# Side-chain changes in a minibinder against a cyclophilin-like protein

The target was a cyclophilin-like domain-containing protein from Actinomycetes, and the sequence used may represent a single domain of it.

Target sequence: MKISITIGGERFSATIQDSAAGRDLVAQLPLTIDMTDHGSVEKTGPLPSPLSLAGQPDGADPEVGDVGYYAPGNDFVLYYGDQSYFPGIVIIGRLDGDAAGRIAGLEGAVTATVDVYAP

The binder was a helical miniprotein of 89 residues.

Starting sequence: MELSEEQKEMVREIMEFFLRRAAKDPSFLRKEREFVRSGDYSYYRSLFRFYGEQKGGMSDEEADRLVDALKEEILRMVDEEFEEFLRRQ

The two are predicted to dock like this:
Amino acid sequence: MKISITIGGERFSATIQDSAAGRDLVAQLPLTIDMTDHGSVEKTGPLPSPLSLAGQPDGADPEVGDVGYYAPGNDFVLYYGDQSYFPGIVIIGRLDGDAAGRIAGLEGAVTATVDVYAP
Amino acid sequence: MELSEEQKEMVREIMEFFLRRAAKDPSFLRKEREFVRSGDYSYYRSLFRFYGEQKGGMSDEEADRLVDALKEEILRMVDEEFEEFLRRQ
């Protein structure tokens, strides 16, 4: 499943896993998400409804470029920096191409429009 | 407040994950220190609720009471990690 993420005129794309969590995310699109940096490693912002954790481990160690869901906060997450294993992190996809590096360069709070990808 | 041995172990596990991330990410550590020093424990509250639900045996209200009981301990541990980070610079 492919999604688009638009921030301030910049357009990014991501590939979402065909998992219960991934399907639940896509079912909520389109979304507008106010995102902030959490530490120096991620842009994060709230979802309107939770994603299913069926078939998911208790946590994950995200990699740069991962698209995540932080279940304790019900947050949509774009990882642009390295971090460690943490309970409640669910990896739901990957940012395409060089998007992580470009997202790392976006200063401060942003508003992301997230929708199903349309060429 | 007196904690059960299970509650003590859960608290240690959760705090180890927080502190490991904080040690690796100085801006996260600084922000979390600022939050807890201002009395904002919402990040810990949501994580304790989640962990309690995943392990079972603790309601959201019980998790919130646990965070409230541990505010001074959480603050102390975050401050100690920040001081350790400064020593490594």

The site on the target was built largely from loops. One part ran from His38 to Glu42, with the loop residues Gly39 and Ser40 between strand positions. Another was the loop from Asp82 to Gly88, which began with polar residues and continued through the rings of Tyr85, Phe86 and Pro87. Leu53, Asp58 and the stretch from Tyr70 to Pro72 completed the site.

Each variant's structure and change in binding came from a computer prediction of its interface, not from measurement. Every trial was made on the best design so far, called the incumbent, and compared with it.

## 1. D25M

The change D25M gave a large predicted loss of binding. Asp25, in the loop between the binder's first two helices, had rested against target Gly39 and hydrogen-bonded to target Ser40, including its backbone. Methionine cannot reproduce the hydrogen bonding of a short carboxylate, which probably explains the loss, although the variant could not be placed reliably on the target. The starting design remained the incumbent.

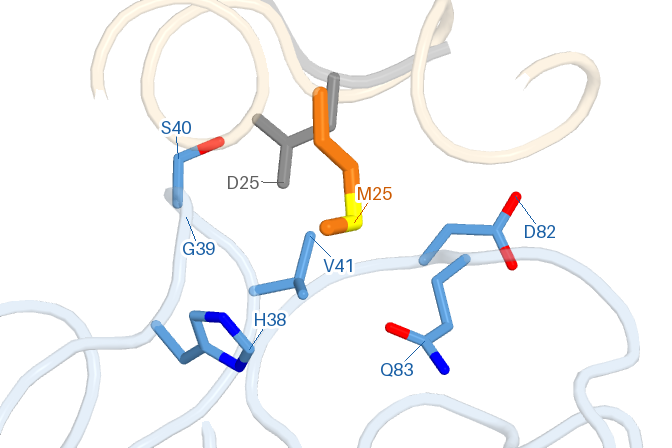
D25M is overlaid on the earlier design's pose, with the old side chain gray, the new one orange, and target residues including Gly39 and Ser40 blue. Dashes in these pictures mark polar contacts in a single prediction; some don't hold up in repeat predictions, and the text doesn't count them.

## 2. Y43M/D60E

Predicted affinity increased with Y43M/D60E. On binder helix 3, Tyr43 had lain against target His38 and Tyr70. Met43 kept His38 and exchanged Tyr70 for Phe86, while binder Leu47 gained contact with target Pro87. A flexible nonpolar chain may have fitted among these rings more easily than tyrosine did.

Binder position 60, on helix 4, had no lasting contact before or after. Y43M was therefore the likelier cause, though it was not tested alone. Both changes were carried forward.

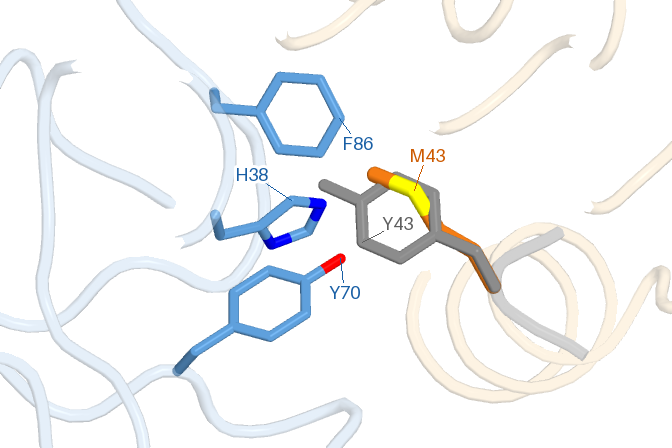
Y43M is shown with target His38, Tyr70 and Phe86.

## 3. F17Y/S27A

With F17Y/S27A, the modelled interface deteriorated sharply, and neither change was kept. In the incumbent, Phe17 on helix 1 had covered target Tyr85, Phe86 and Pro87, while Ser27 on helix 2 had touched target Gly39 and hydrogen-bonded to Ser40. The pair thus added a hydroxyl at a nonpolar patch and removed one from a polar patch. Either could have been costly, and the variant's position was too uncertain to tell which.

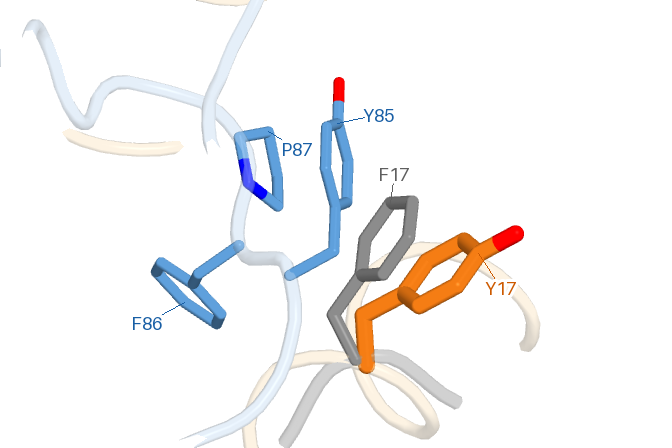
F17Y is shown beside target Tyr85, Phe86 and Pro87.

## 4. R21V

R21V greatly reduced predicted binding and was discarded. From binder helix 1, Arg21 had linked two parts of the target, forming a salt bridge with Glu42 and a hydrogen bond to the His38 backbone while leaning on Gln83 and Phe86. No dependable complex emerged with valine. Being short and uncharged, it presumably could neither span that distance nor replace the polar bonds.

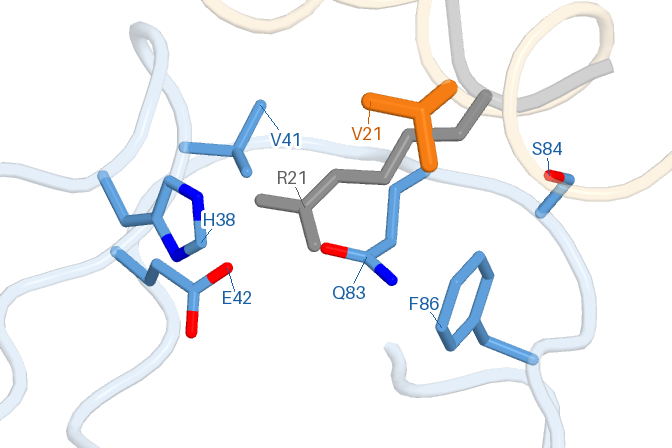
R21V is overlaid on the earlier design's pose near target His38, Glu42, Gln83 and Phe86.

## 5. L47Q

L47Q produced a large predicted loss, so the incumbent stood. Leu47 on binder helix 3 had nestled against target Phe86 and Pro87. Glutamine is similar in size, but burying its amide is costly unless hydrogen-bond partners replace the lost water. The result suggested a need for nonpolar character here, although the variant's own contacts could not be established.

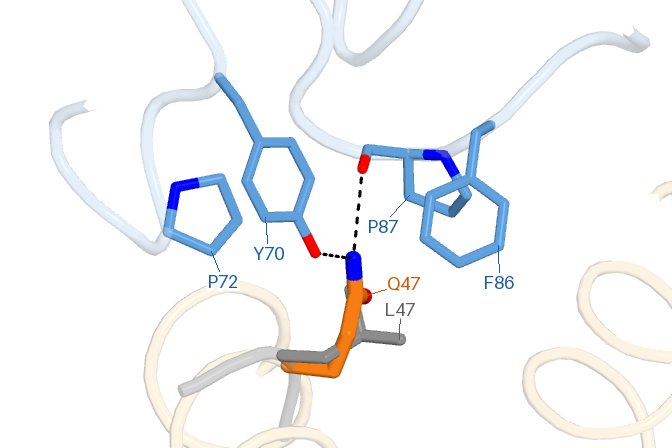
L47Q is shown among target Tyr70, Pro72, Phe86 and Pro87.

## 6. F18M/R21S

For F18M/R21S, both on binder helix 1, predicted affinity decreased steeply, and the pair was dropped. Phe18 had only grazed target Phe86, whereas Arg21 had bonded to target Glu42 and His38. The variant had no reliable binding arrangement. Given trial 4, removing the arginine was probably enough to cause this, so little could be learned about methionine at position 18.

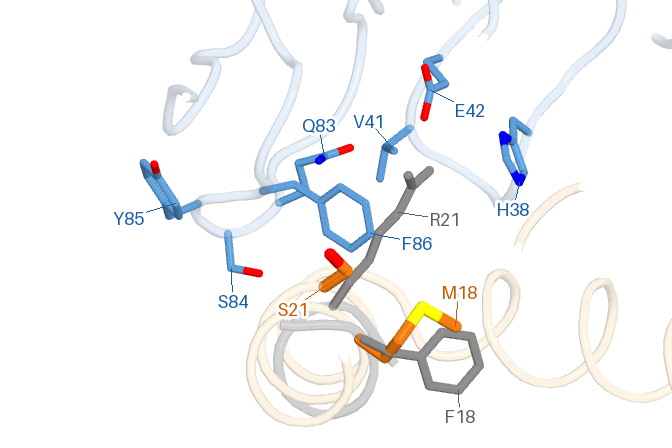
R21S and F18M are overlaid on the earlier design's pose near target His38, Glu42, Gln83 and Phe86.

## 7. D25E/S46M

Predicted binding was much reduced by D25E/S46M, and the incumbent was retained. Glutamate preserved the charge of binder Asp25, but its extra methylene could have misaligned the hydrogen bonds to target Ser40. On binder helix 3, the small Ser46 had sat against target Pro72, where methionine might have been crowded. With two changes and no trustworthy placement of the variant, both explanations stayed open.

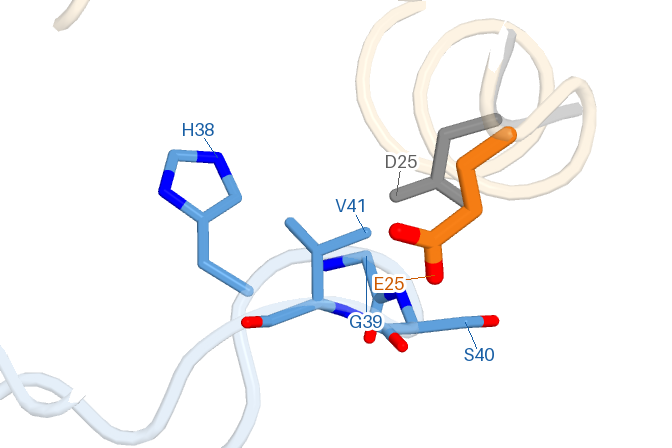
D25E is overlaid on the earlier design's pose beside target His38, Gly39, Ser40 and Val41.

## 8. F17H/F18A

The pair F17H/F18A led to a large predicted loss and was not kept. Histidine put a more polar ring where binder Phe17 had met target Tyr85, Phe86 and Pro87, and alanine removed the neighbouring ring altogether. Helix 1 may have been left with too little nonpolar surface for this loop. That remained an inference, since the complex was poorly defined.

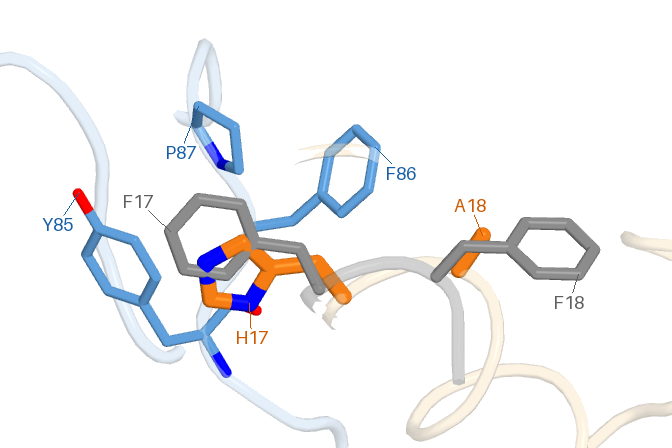
F17H and F18A are shown with target Tyr85, Phe86 and Pro87.

## 9. F17V/E32Q

The modelled interface deteriorated greatly with F17V/E32Q, leaving the incumbent in place. Glu32 on binder helix 2 had made no persistent contact with the target, so suspicion fell mainly on position 17. Valine offers less surface than phenylalanine to the target's rings, and its branched shape is less favourable in a helix. However, the variant could not be positioned with confidence, and an indirect effect of E32Q was not excluded.

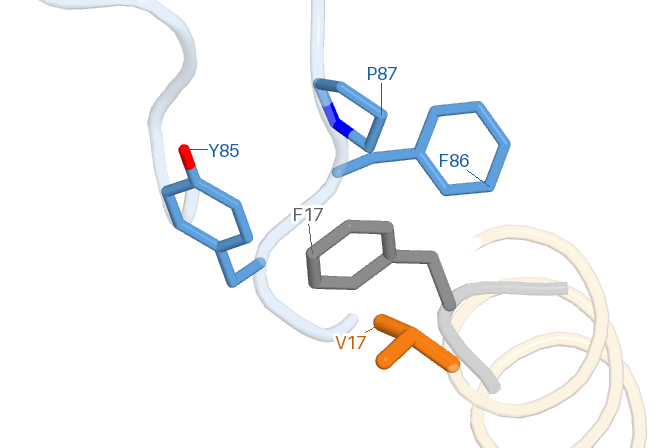
F17V is overlaid on the earlier design's pose beside target Tyr85, Phe86 and Pro87.

## 10. R21Q/L47W

After R21Q/L47W, predicted affinity was far lower, and both changes were set aside. Glutamine can donate hydrogen bonds, but lacks the charge with which binder Arg21 had paired with target Glu42. Tryptophan brought much more bulk to the place where binder Leu47 had met target Phe86 and Pro87. No clear binding mode resulted, and the missing arginine could have masked whatever the tryptophan did.

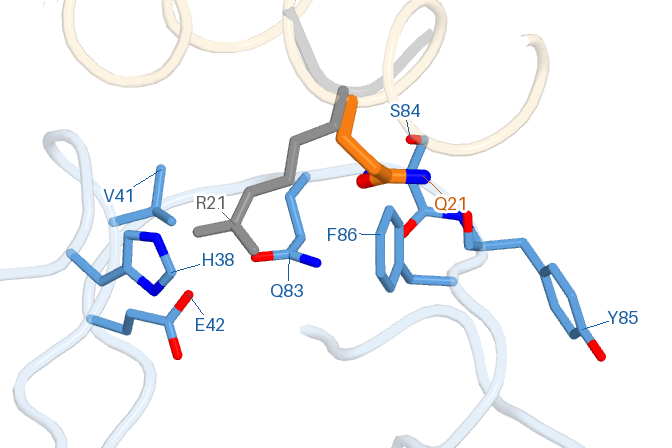
R21Q is overlaid on the earlier design's pose near target His38, Glu42, Gln83 and Phe86.

## 11. F18V

F18V brought a large predicted gain and became part of the incumbent. Binder Phe18 had made only marginal contact with target Phe86, yet the smaller Val18 settled against it. The bulky ring may have hindered a close fit between helix 1 and the target.

Meanwhile, binder Ser27 lost its hydrogen bond to the target Ser40 backbone, and binder Met43 lost contact with target His38. Neither interaction appeared essential, and the contacts alone did not fully explain the size of the gain.

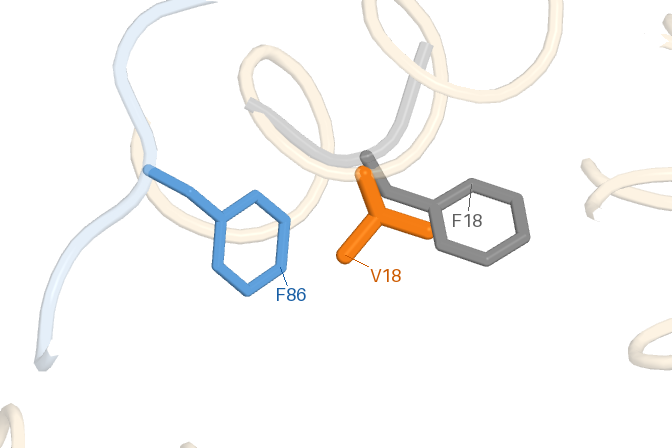
F18V is shown next to target Phe86.

## 12. F28S

Predicted binding was strongly reduced by F28S, which was not carried forward. Phe28 on binder helix 2 had rested against target His38, whereas serine made no stable contact with the target. Binder Arg21 also lost its hydrogen bond to the His38 backbone, and binder Ser27 parted from target Gly39. The aromatic ring therefore seemed to support its neighbours' interactions as well as supplying its own.

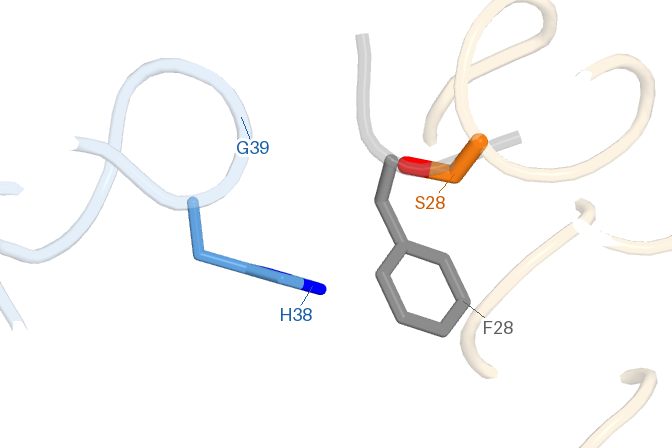
F28S is shown with target His38 and Gly39.

## 13. F17A/G57I

With F17A/G57I, the modelled interface improved, and the variant became the incumbent. Binder Ala17 still touched target Phe86 but gave up Tyr85 and Pro87. Position 57, in a binder loop, had no consistent target contact as glycine or isoleucine. The contacts did not explain the gain, and neither change could be credited alone.

A ring at position 17 was evidently dispensable here, despite trials 3, 8 and 9. Those variants had different replacements and partner changes, and all lacked Val18. Alanine, which is small and favours helices, may have suited the fit that Val18 allowed.

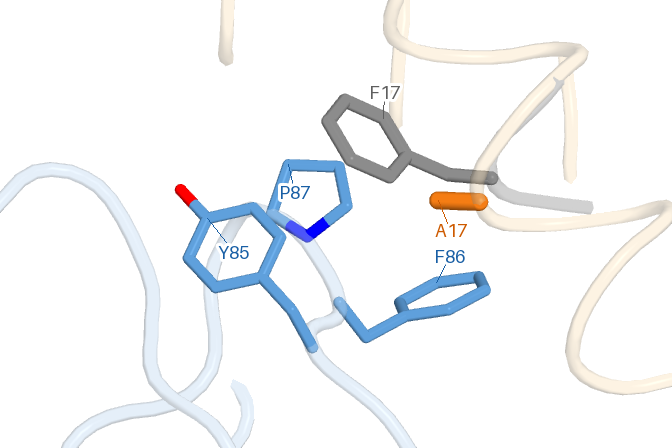
F17A is shown beside target Tyr85, Phe86 and Pro87.

## 14. R21K/L47Y

R21K/L47Y decreased predicted affinity, so the incumbent stayed. Binder Lys21 kept the salt bridge to target Glu42, hydrogen-bonded to Gln83 and touched Phe86, but lost the bond to the His38 backbone. Binder Tyr47 retained target Pro87 and lost Phe86.

Other contacts shifted too. Binder Ile14 reached target Phe86, binder Tyr51 bonded to the target Asp58 backbone, and binder Arg20 traded contact with target Ser84 for a bond to the Tyr85 backbone. Binder Phe50 left target Gly88. Lysine's charge may have replaced only part of what arginine's broad guanidinium group supplied, although L47Y could also have caused the decline.

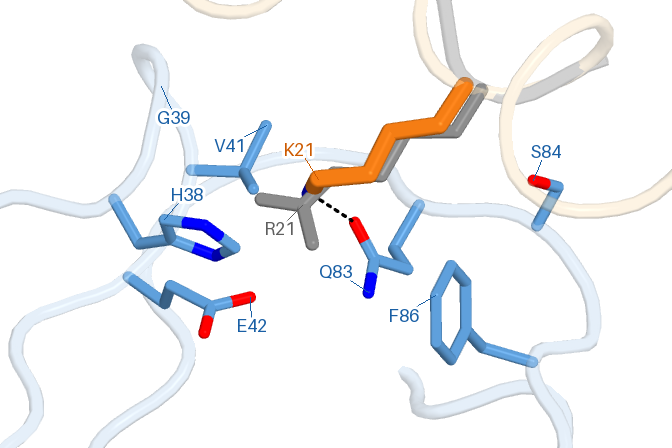
R21K is shown among target residues including His38, Glu42, Gln83 and Phe86.

## 15. Y51L

Predicted binding was improved by Y51L, and the change was kept. On binder helix 3, Tyr51 had contacted target Pro87. Leu51 preserved that contact and also lay against target Asp58, while binder Glu13 gained a hydrogen bond to target Tyr85. The more compact leucine may have let the surfaces settle together while still offering a nonpolar partner to the proline.

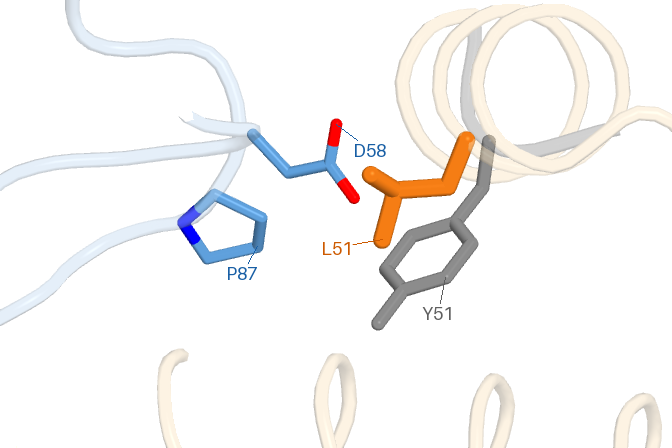
Y51L is shown with target Asp58 and Pro87.

## 16. E13W

E13W resulted in a predicted loss and was not adopted. On binder helix 1, tryptophan replaced the glutamate's hydrogen bond to target Tyr85 with packing against Asp58, Tyr85 and Pro87. Binder Arg21 gained contact with target Phe86, but binder Lys24 lost its bond to the target Gln83 backbone, and binder Leu51 separated from target Asp58. The added packing apparently did not repay the interactions it displaced.

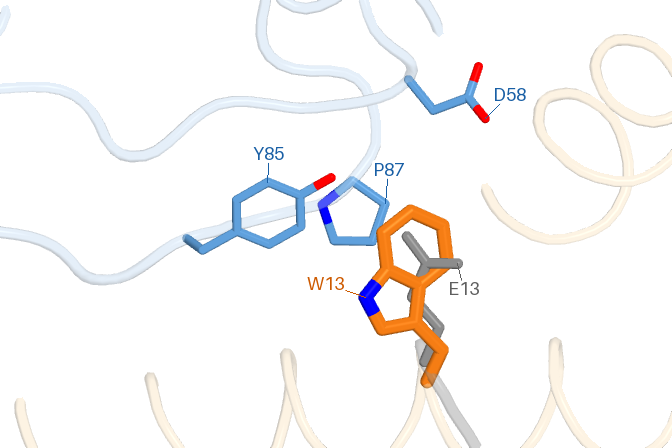
E13W is shown beside target Asp58, Tyr85 and Pro87.

## The resulting design and the target's preferences

The best design was that of trial 15. It carried F17A/F18V/Y43M/Y51L/G57I/D60E and showed a large predicted gain over the start, with a confidently modelled interface.

Final sequence: MELSEEQKEMVREIMEAVLRRAAKDPSFLRKEREFVRSGDYSMYRSLFRFLGEQKGIMSEEEADRLVDALKEEILRMVDEEFEEFLRRQ

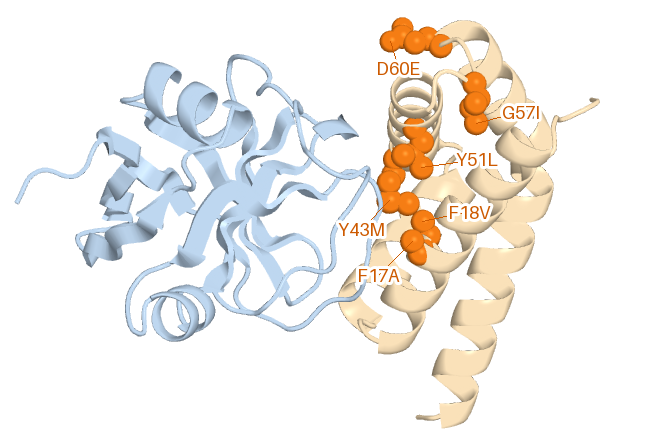
The whole final complex is shown with the target pale blue, the binder pale orange, and side chains that differ from the start as orange spheres.

Around target His38 to Glu42, the predictions favoured three binder side chains, each supported by a single-change trial. Arginine at 21 reached both Glu42 and the His38 backbone, aspartate at 25 hydrogen-bonded to Ser40, and phenylalanine at 28 lay against His38.

Against target Phe86 and Pro87, they favoured compact nonpolar residues on the binder: valine at 18, leucine at 47 and 51 and, less certainly, alanine at 17. Binder Glu13 was preferred to tryptophan beside target Tyr85. Binder Ser46 and Phe50 covered the region around target Pro72, and binder Lys24 and Lys55 formed salt bridges with target Asp82 and Asp58, respectively, though none of these four was varied alone.

The changes to avoid, on these predictions, were removing the binder's polar anchors at 21 and 25, stripping the ring from 28, and placing a polar amide at 47. Large rings at 13, 18 and 51 were also disfavoured, as a smaller side chain gave better predicted binding at each.